Side chains at the interface of a minibinder and a bacterial transposase domain

How does a small helical protein grip a surface built largely of loops, where greasy side chains lie among charges and exposed backbone? That is the problem posed by this site on a bacterial transposase IS200-like domain-containing protein. The structures and binding effects that follow all come from computation, and none was measured in a laboratory.

The target sequence is: MARPLRITTANIPLHVLDRGNNRQIIFRDEEDFIYFLKLLIKYKKEFKFKLYHICLMPNHIHLMIEPIIDGSLPRIMMRLTLAYSSYFNRRYRGVGHVWQGRYKNSIIDKDNYFIWCGLYIELNPLRAALVAKPEDWQFSSYNFYIFGKAHPLIEKVIDIDPYYYQGLGDTPERRQEKYRQYVNDVINEKFLKDTRNQLDKGVFGNEKFIREMKTRFKIRSLRSRGRPRKEEK

The starting minibinder, 80 residues long, is: MSILEELRRHAREHDGMAERLLGILVVAKGSVLEAVRRAIENYRGRSPELARFFERLLRHLEENPEDEKEAMWVVYNAPS

This is the structural model for those sequences.
């Protein structure tokens, strides 16, 4: 069977999604979330990737990650998921696969869509009704960008978003205020559905960006083919 | 049907409910009663029928605190 093509070029920001096997709960309590965050900090030091936005959900994860070493994203994700699987199976006396399979990734149009992808990631707990207010979920980067203050491990692992957030103002307080305004403007069902559909297709951006990425990766992928994907539930 | 059997049925029948209830329990710092109070609030705007179910569950657990552990076990062992 041919290997699926992965977009692994360094210095391109990506949305990464990985999910529990059969949608199982992979974080059962606070200790499990903390362990995963500690693994992220460890592998961030080893692989030097940037992490701009994050949300850890009970049965899946969202990362906005920018590798700095060509080809490193598959290794980063393999190390992270295998180490977490070992921990999870030891703690809960499980056998078998913790994760559904290979992670999904999508290229993000950093010039036009970066804030929207970041907000999509951070608003997942509200959408999923885990919380009534996004600030009540400690295992995302929401509080970092809204208040300048978050769970200590989130603060350690997050690199400030350089593509949009930095440009919101010249002080942390101005950036936080502008980010809060965008939260209020973007929660709607059409936005959420459209965002999910684009991420499922591997490129999140405007029509021009999508055309450019298809052309760029078509040239790079003359010897390879992608795997068929299941529809999003 | 007992209230705990109803909880099991809801957790099986509603896609994503087990994830949601565990997330609420994490926010509630492991307090089952607080998690049920939060579930009432979360569902009041989404499903009044489920919010009323969680109100009944809250009353039951307040009267039968020994059932808190079984309620947690039902959620932990729900599929998906």
């Amino acid at each position: 069977m041919a290997r699926p093509l992965r977009i692994t070029t360094a210095n391109i920001p990506l949305h990464v999604l990985d999910r529990g096997n059969n949608r199982q709960i992979i974080f059962r309590d606070e200790e499990d979330f903390i362990y995963f965050l500690k693994l992220l900090i460890k592998y961030k030091k080893e692989f030097k990737f940037k992490l701009y936005h994050i949300c850890l959900m009970p049965n899946h994860i969202h990362l906005m990650i920018e590798p700095i070493i060509d080809g490193s994203l598959p290794r980063i994700m393999m190390r992270l998921t295998l180490a977490y699987s070992s921990y999870f199976n030891r703690r809960y006396r499980g056998v078998g696969h913790v994760w559904q399979g290979r992670y999904k990734n999508s290229i993000i149009d950093k010039d036009n869509y970066f804030i929207w992808c970041g907000l999509y990631i951070e608003l997942n707990p509200l959408r999923a009704a885990l919380v009534a207010k996004p600030e009540d979920w400690q295992f995302s980067s929401y509080n970092f960008y809204i208040f300048g203050k978050a769970h200590p491990l989130i603060e350690k692992v997050i690199d400030i978003d350089p593509y949009y957030y930095q440009g919101l103002g010249d002080t942390p307080e101005r950036r936080q205020e502008k980010y809060r305004q965008y939260v209020n403007d973007v929660i709607n069902e059409k936005f959420l559905k459209d965002t999910r559909n684009q991420l499922d297709k591997g490129v999140f951006g405007n029509e021009k960006f999508i055309r450019e990425m298809k052309t760029r990766f078509k040239i790079r992928s003359l010897r390879s083919r992608g795997r068929p994907r299941k529809e999003e539930k | 049907m007992s209230i705990l059997e109803e909880l099991r049925r809801h957790a099986r029948e509603h896609d994503g409910m087990a994830e949601r209830l565990l997330g609420i329990l994490v926010v509630a710092k492991g307090s089952v009663l607080e998690a049920v109070r939060r579930a009432i609030e979360n569902y009041r705007g989404r499903s009044p029928e489920l919010a009323r179910f969680f109100e009944r569950l809250l009353r039951h657990l307040e009267e039968n605190p020994e059932d808190e552990k079984e309620a947690m076990w039902v959620v932990y062992n729900a599929p998906s």

The binder's second helix supplies most of the starting interface. Each round compares one mutation with the baseline, the best design so far.

We begin with N42Y, in the third helix, which is predicted to bind more tightly. The binder's Asn42 hydrogen-bonds to the backbone of target Ala129 and rests against Val131, whereas tyrosine simply lies against Ala129. Elsewhere, binder Leu22 gains contact with target Pro58, and binder Tyr76 with target Arg28, while the binder's Glu19 loses a hydrogen bond and its Arg20 loses some packing. The new packing may outweigh those losses. N42Y joins the baseline.

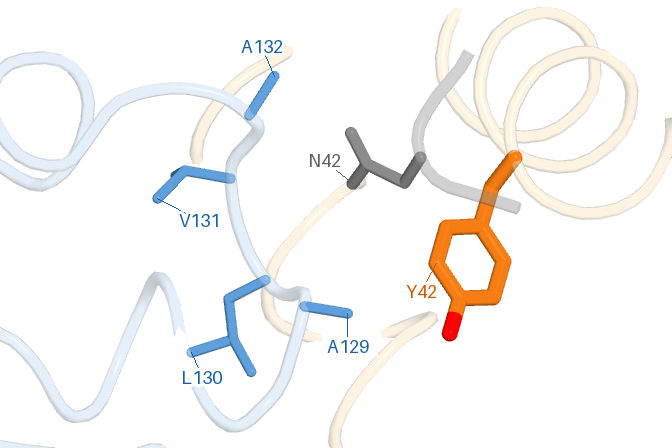
N42Y, with the old side chain in gray, the new one in orange, and target Ala129, Leu130, Val131 and Ala132 in blue. In every panel, a dashed line is a polar contact in that particular model; the text counts only contacts that most of the models share.

Next is I24W, in the second helix, and it is predicted to bind far better. Isoleucine only grazes target Leu130. Tryptophan settles against it and hydrogen-bonds to the backbone of target Ala129, and binder Arg20 regains its contact with Leu130. The indole probably suits this loop because it offers both a broad nonpolar face and an NH donor. We carry I24W forward.

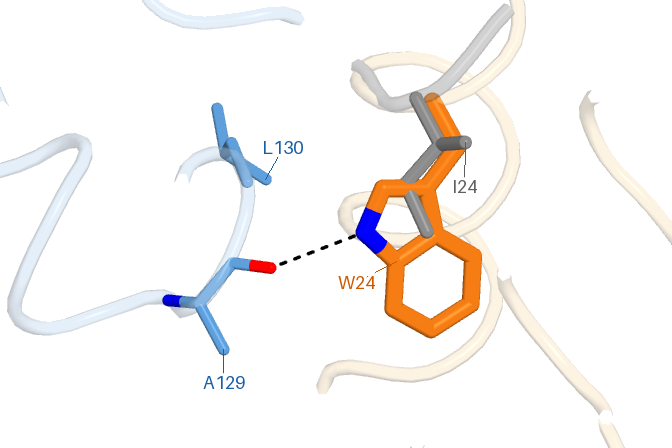
I24W beside target Ala129 and Leu130.

With E19Y, on the same helix, the design is predicted to bind far more weakly. Glu19 lies against target Pro58 and Asn59, but tyrosine finds no lasting partner. The binder's Arg20 also loses target Ala129 and Leu130, and its Leu22 loses Pro58, suggesting that the bulky ring unsettles its neighbours. The baseline stands.

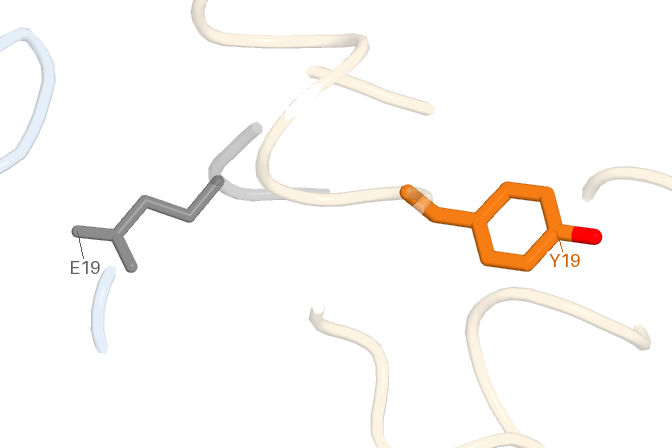
E19Y, with the old binder laid onto the new pose and no target residue near enough to draw.

E19G removes that side chain altogether and is predicted to bind worse. Glycine only brushes target Ile25, Pro58 and Leu130, and a new backbone hydrogen bond between binder Ser80 and target Arg23 apparently cannot compensate. Lost packing and a more flexible helix are both plausible costs.

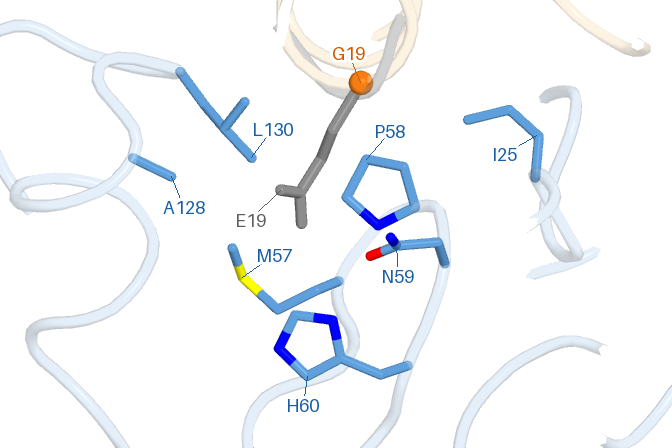
E19G amid target residues including Ile25, Pro58, Asn59 and Leu130.

For E19T, predicted binding is about the same as the baseline's. Threonine keeps the contact with target Pro58 and hydrogen-bonds to Asn59, so a negative charge seems dispensable here. The baseline retains Glu19.

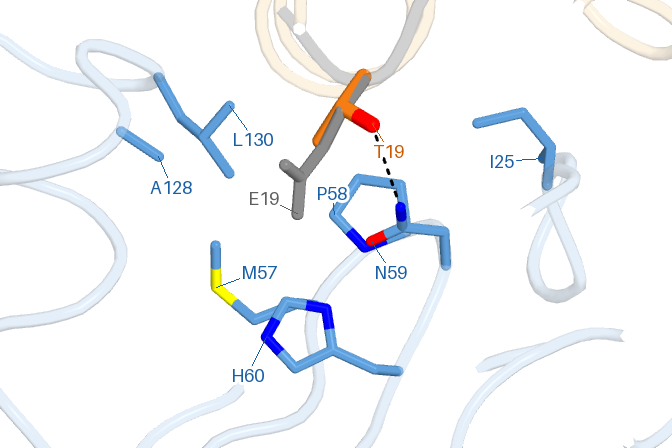
E19T with nearby target residues, among them Pro58 and Asn59.

One helical turn along, L22E is predicted to bind much worse. Leu22 nestles against target Ile25, Arg28 and Pro58, while the glutamate variant cannot be placed reliably on the target. A likely reason is the cost of stripping water from a carboxylate in a largely nonpolar spot, even with an arginine nearby.

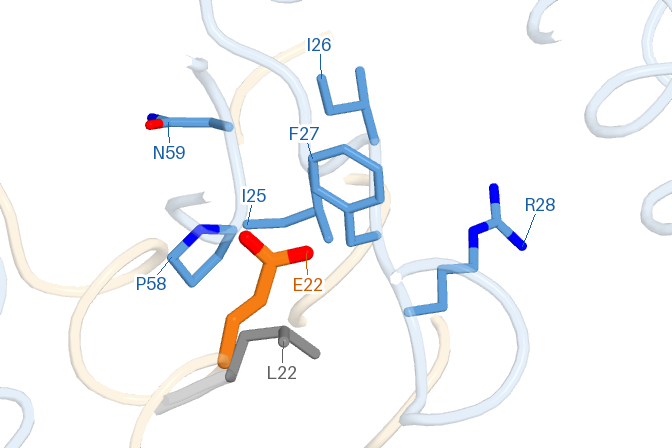
L22E laid onto the earlier design's pose, near target Ile25, Arg28 and Pro58.

At the same position, L22Y leaves predicted binding essentially unchanged. Tyrosine still meets target Ile25 and Arg28 but gives up Pro58, and binder Tyr76 gains a hydrogen bond to target Gln24. A ring appears to be an adequate source of nonpolar surface, but the baseline keeps leucine.

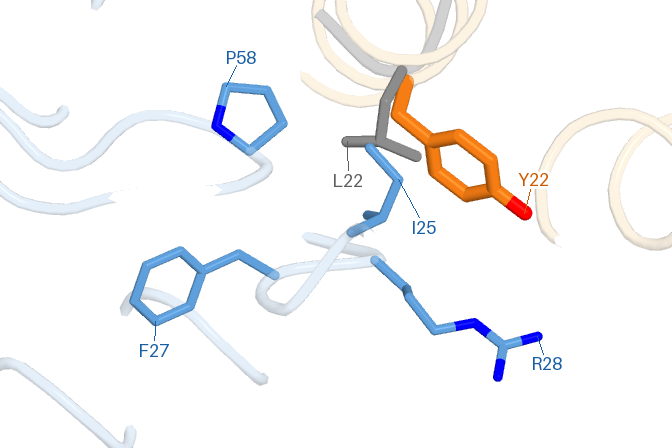
L22Y alongside target Ile25, Phe27, Arg28 and Pro58.

In the loop after the second helix, K29Y is predicted to bind much more weakly. Lys29 makes only glancing contact with target Glu30 and Gln138, and the tyrosine variant has no dependable modelled arrangement. Losing a positive charge near Glu30 may matter, though such light contacts do not explain so large an effect.

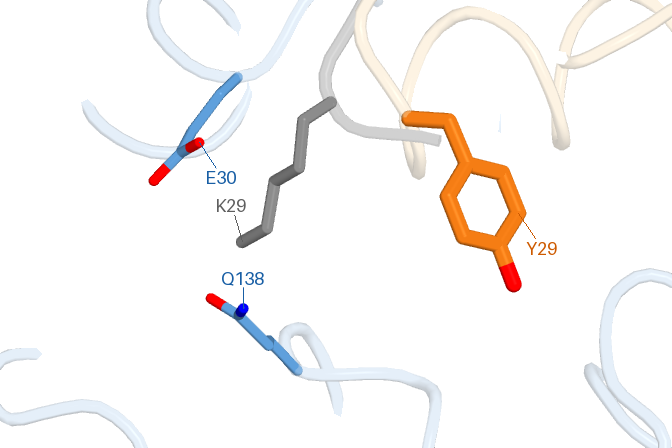
K29Y superimposed on the earlier design's pose, with target Glu30 and Gln138.

The next round brings V75Y, in the fifth helix, which is predicted to bind far worse. Valine and tyrosine alike only skim target Ile25, so the contacts offer no explanation. Perhaps the larger ring disturbs the binder's own packing.

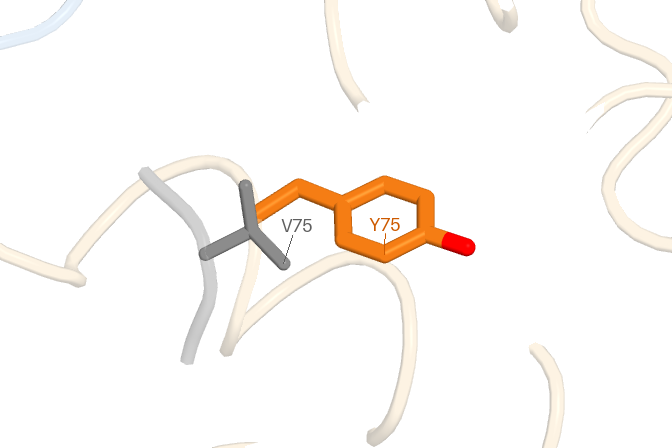
V75Y, with no target residue close enough to be shown.

Back in the second helix, L25D gives a design predicted to bind far more weakly. Leu25 lightly touches target Arg28, and aspartate holds no steady contact despite its complementary charge. The cost may lie within the binder, since aspartate is both less hydrophobic and a poorer helix former than leucine.

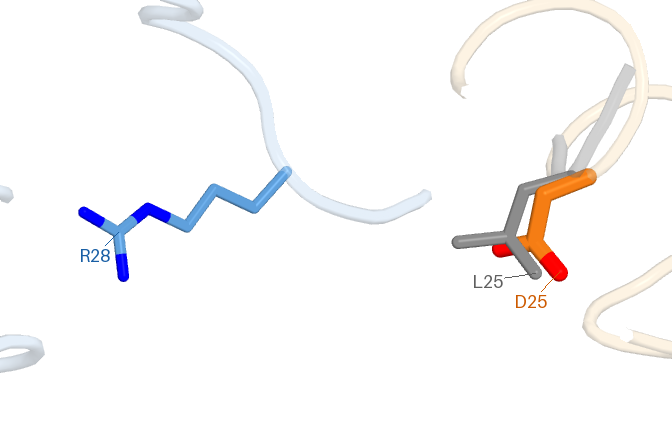
L25D and target Arg28.

R20L is predicted to bind much worse than the baseline. Arg20 lies along target Ala129 and Leu130, but with leucine the binder's placement becomes uncertain. Although those target residues are nonpolar, they may be better served by arginine's long, flexible chain.

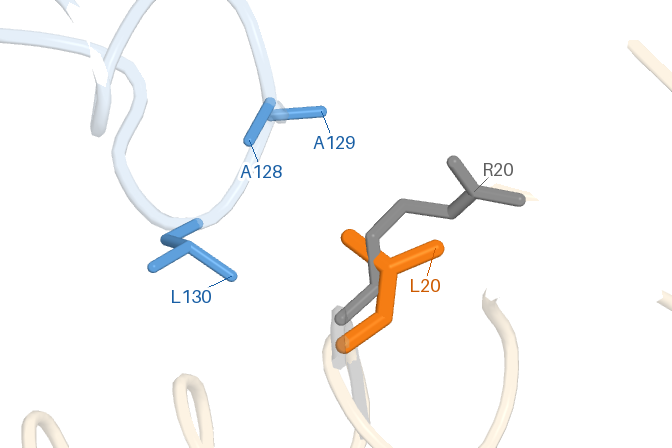
R20L near target Ala128, Ala129 and Leu130.

Then comes L22V, and the design is predicted to bind better. Valine keeps all of leucine's target partners, Ile25, Arg28 and Pro58, while binder Tyr76 gains a hydrogen bond to the backbone of Arg28. Taken with glutamate and tyrosine, this suggests a site that needs nonpolar surface and fits a compact side chain best. L22V enters the baseline alongside N42Y and I24W.

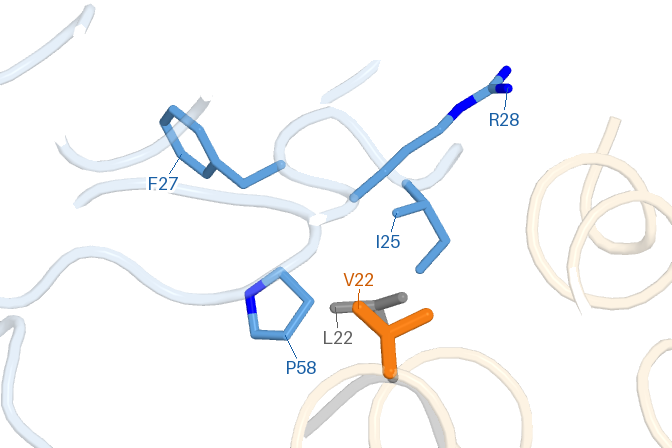
L22V among target Ile25, Phe27, Arg28 and Pro58.

On this new baseline, E19D is predicted to bind more weakly. Aspartate preserves glutamate's contacts with target Pro58 and Asn59 and adds a hydrogen bond to the Asn59 backbone, and binder Lys29 forms a salt bridge with target Glu30. However, binder Arg20 loses target Leu130. These contacts do not clearly explain the result, and they remind us that extra polar bonds need not be a net gain.

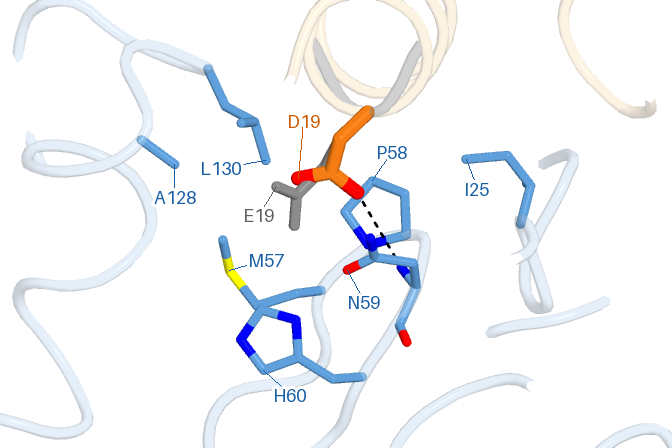
E19D surrounded by target residues including Pro58, Asn59 and Leu130.

With R20I, the binder is predicted to bind worse. Where arginine rests firmly on target Ala129 and Leu130, isoleucine scarcely reaches them or Ala128. As with leucine, a shorter, branched side chain seems a poor substitute, so Arg20 stays.

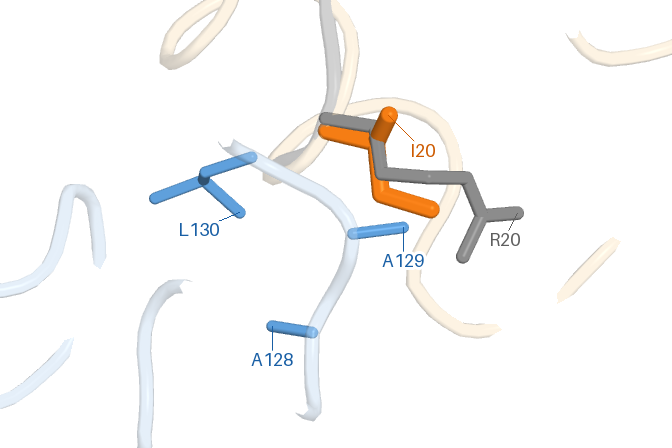
R20I next to target Ala128, Ala129 and Leu130.

Y76G, in the fifth helix, is predicted to bind about as well as the baseline. Tyr76 leans on target Arg28 and hydrogen-bonds to its backbone, whereas glycine merely grazes Arg28 and Ile25. New contacts may compensate, as the binder's Ala18, Val26 and Trp73 meet the target's Ile25, Asp29 and Tyr92, respectively. This also cautions against crediting the Tyr76 hydrogen bond for the effect of L22V. The mutation is not kept.

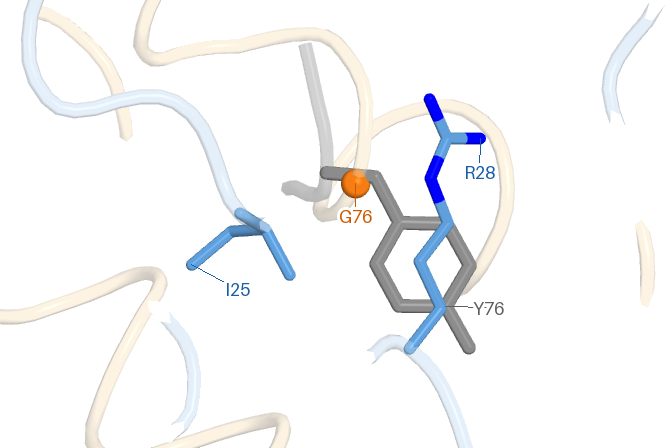
Y76G with target Ile25 and Arg28.

The best design overall carries L22V, I24W and N42Y. It is predicted to bind far more tightly than the start, and its interface is modelled with confidence.

Its sequence is: MSILEELRRHAREHDGMAERLVGWLVVAKGSVLEAVRRAIEYYRGRSPELARFFERLLRHLEENPEDEKEAMWVVYNAPS

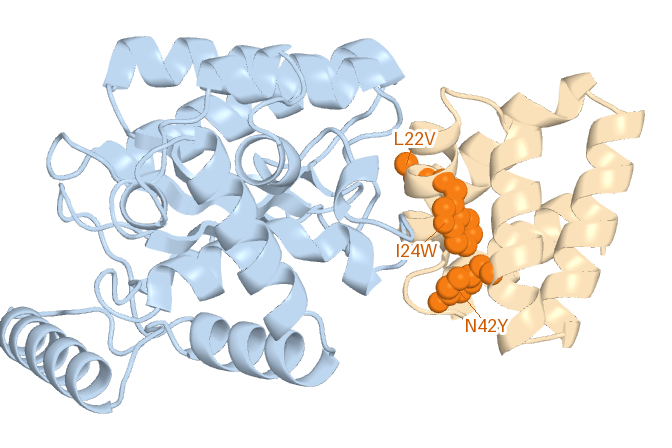
The whole final complex, with the target in pale blue, the binder in pale orange, and the side chains that differ from the start as orange spheres.

So what does this target want? The predictions favor a binder whose second helix carries the interface. Against target Ala129 and Leu130, they favor tryptophan at binder position 24 and a long arginine at 20, supported by tyrosine at 42. Against target Ile25, Arg28 and Pro58, they favor a compact, nonpolar valine at 22, with glutamate or threonine at 19 meeting target Pro58 and Asn59. The binder's Val26 and Val27 cover the target's aromatic patch around Trp137, though neither is varied here, and position 76 tolerates losing its ring.

The predictions argue against acidic side chains at binder positions 22 and 25, leucine or isoleucine at 20, tyrosine at 19, 29 or 75, and glycine or aspartate at 19.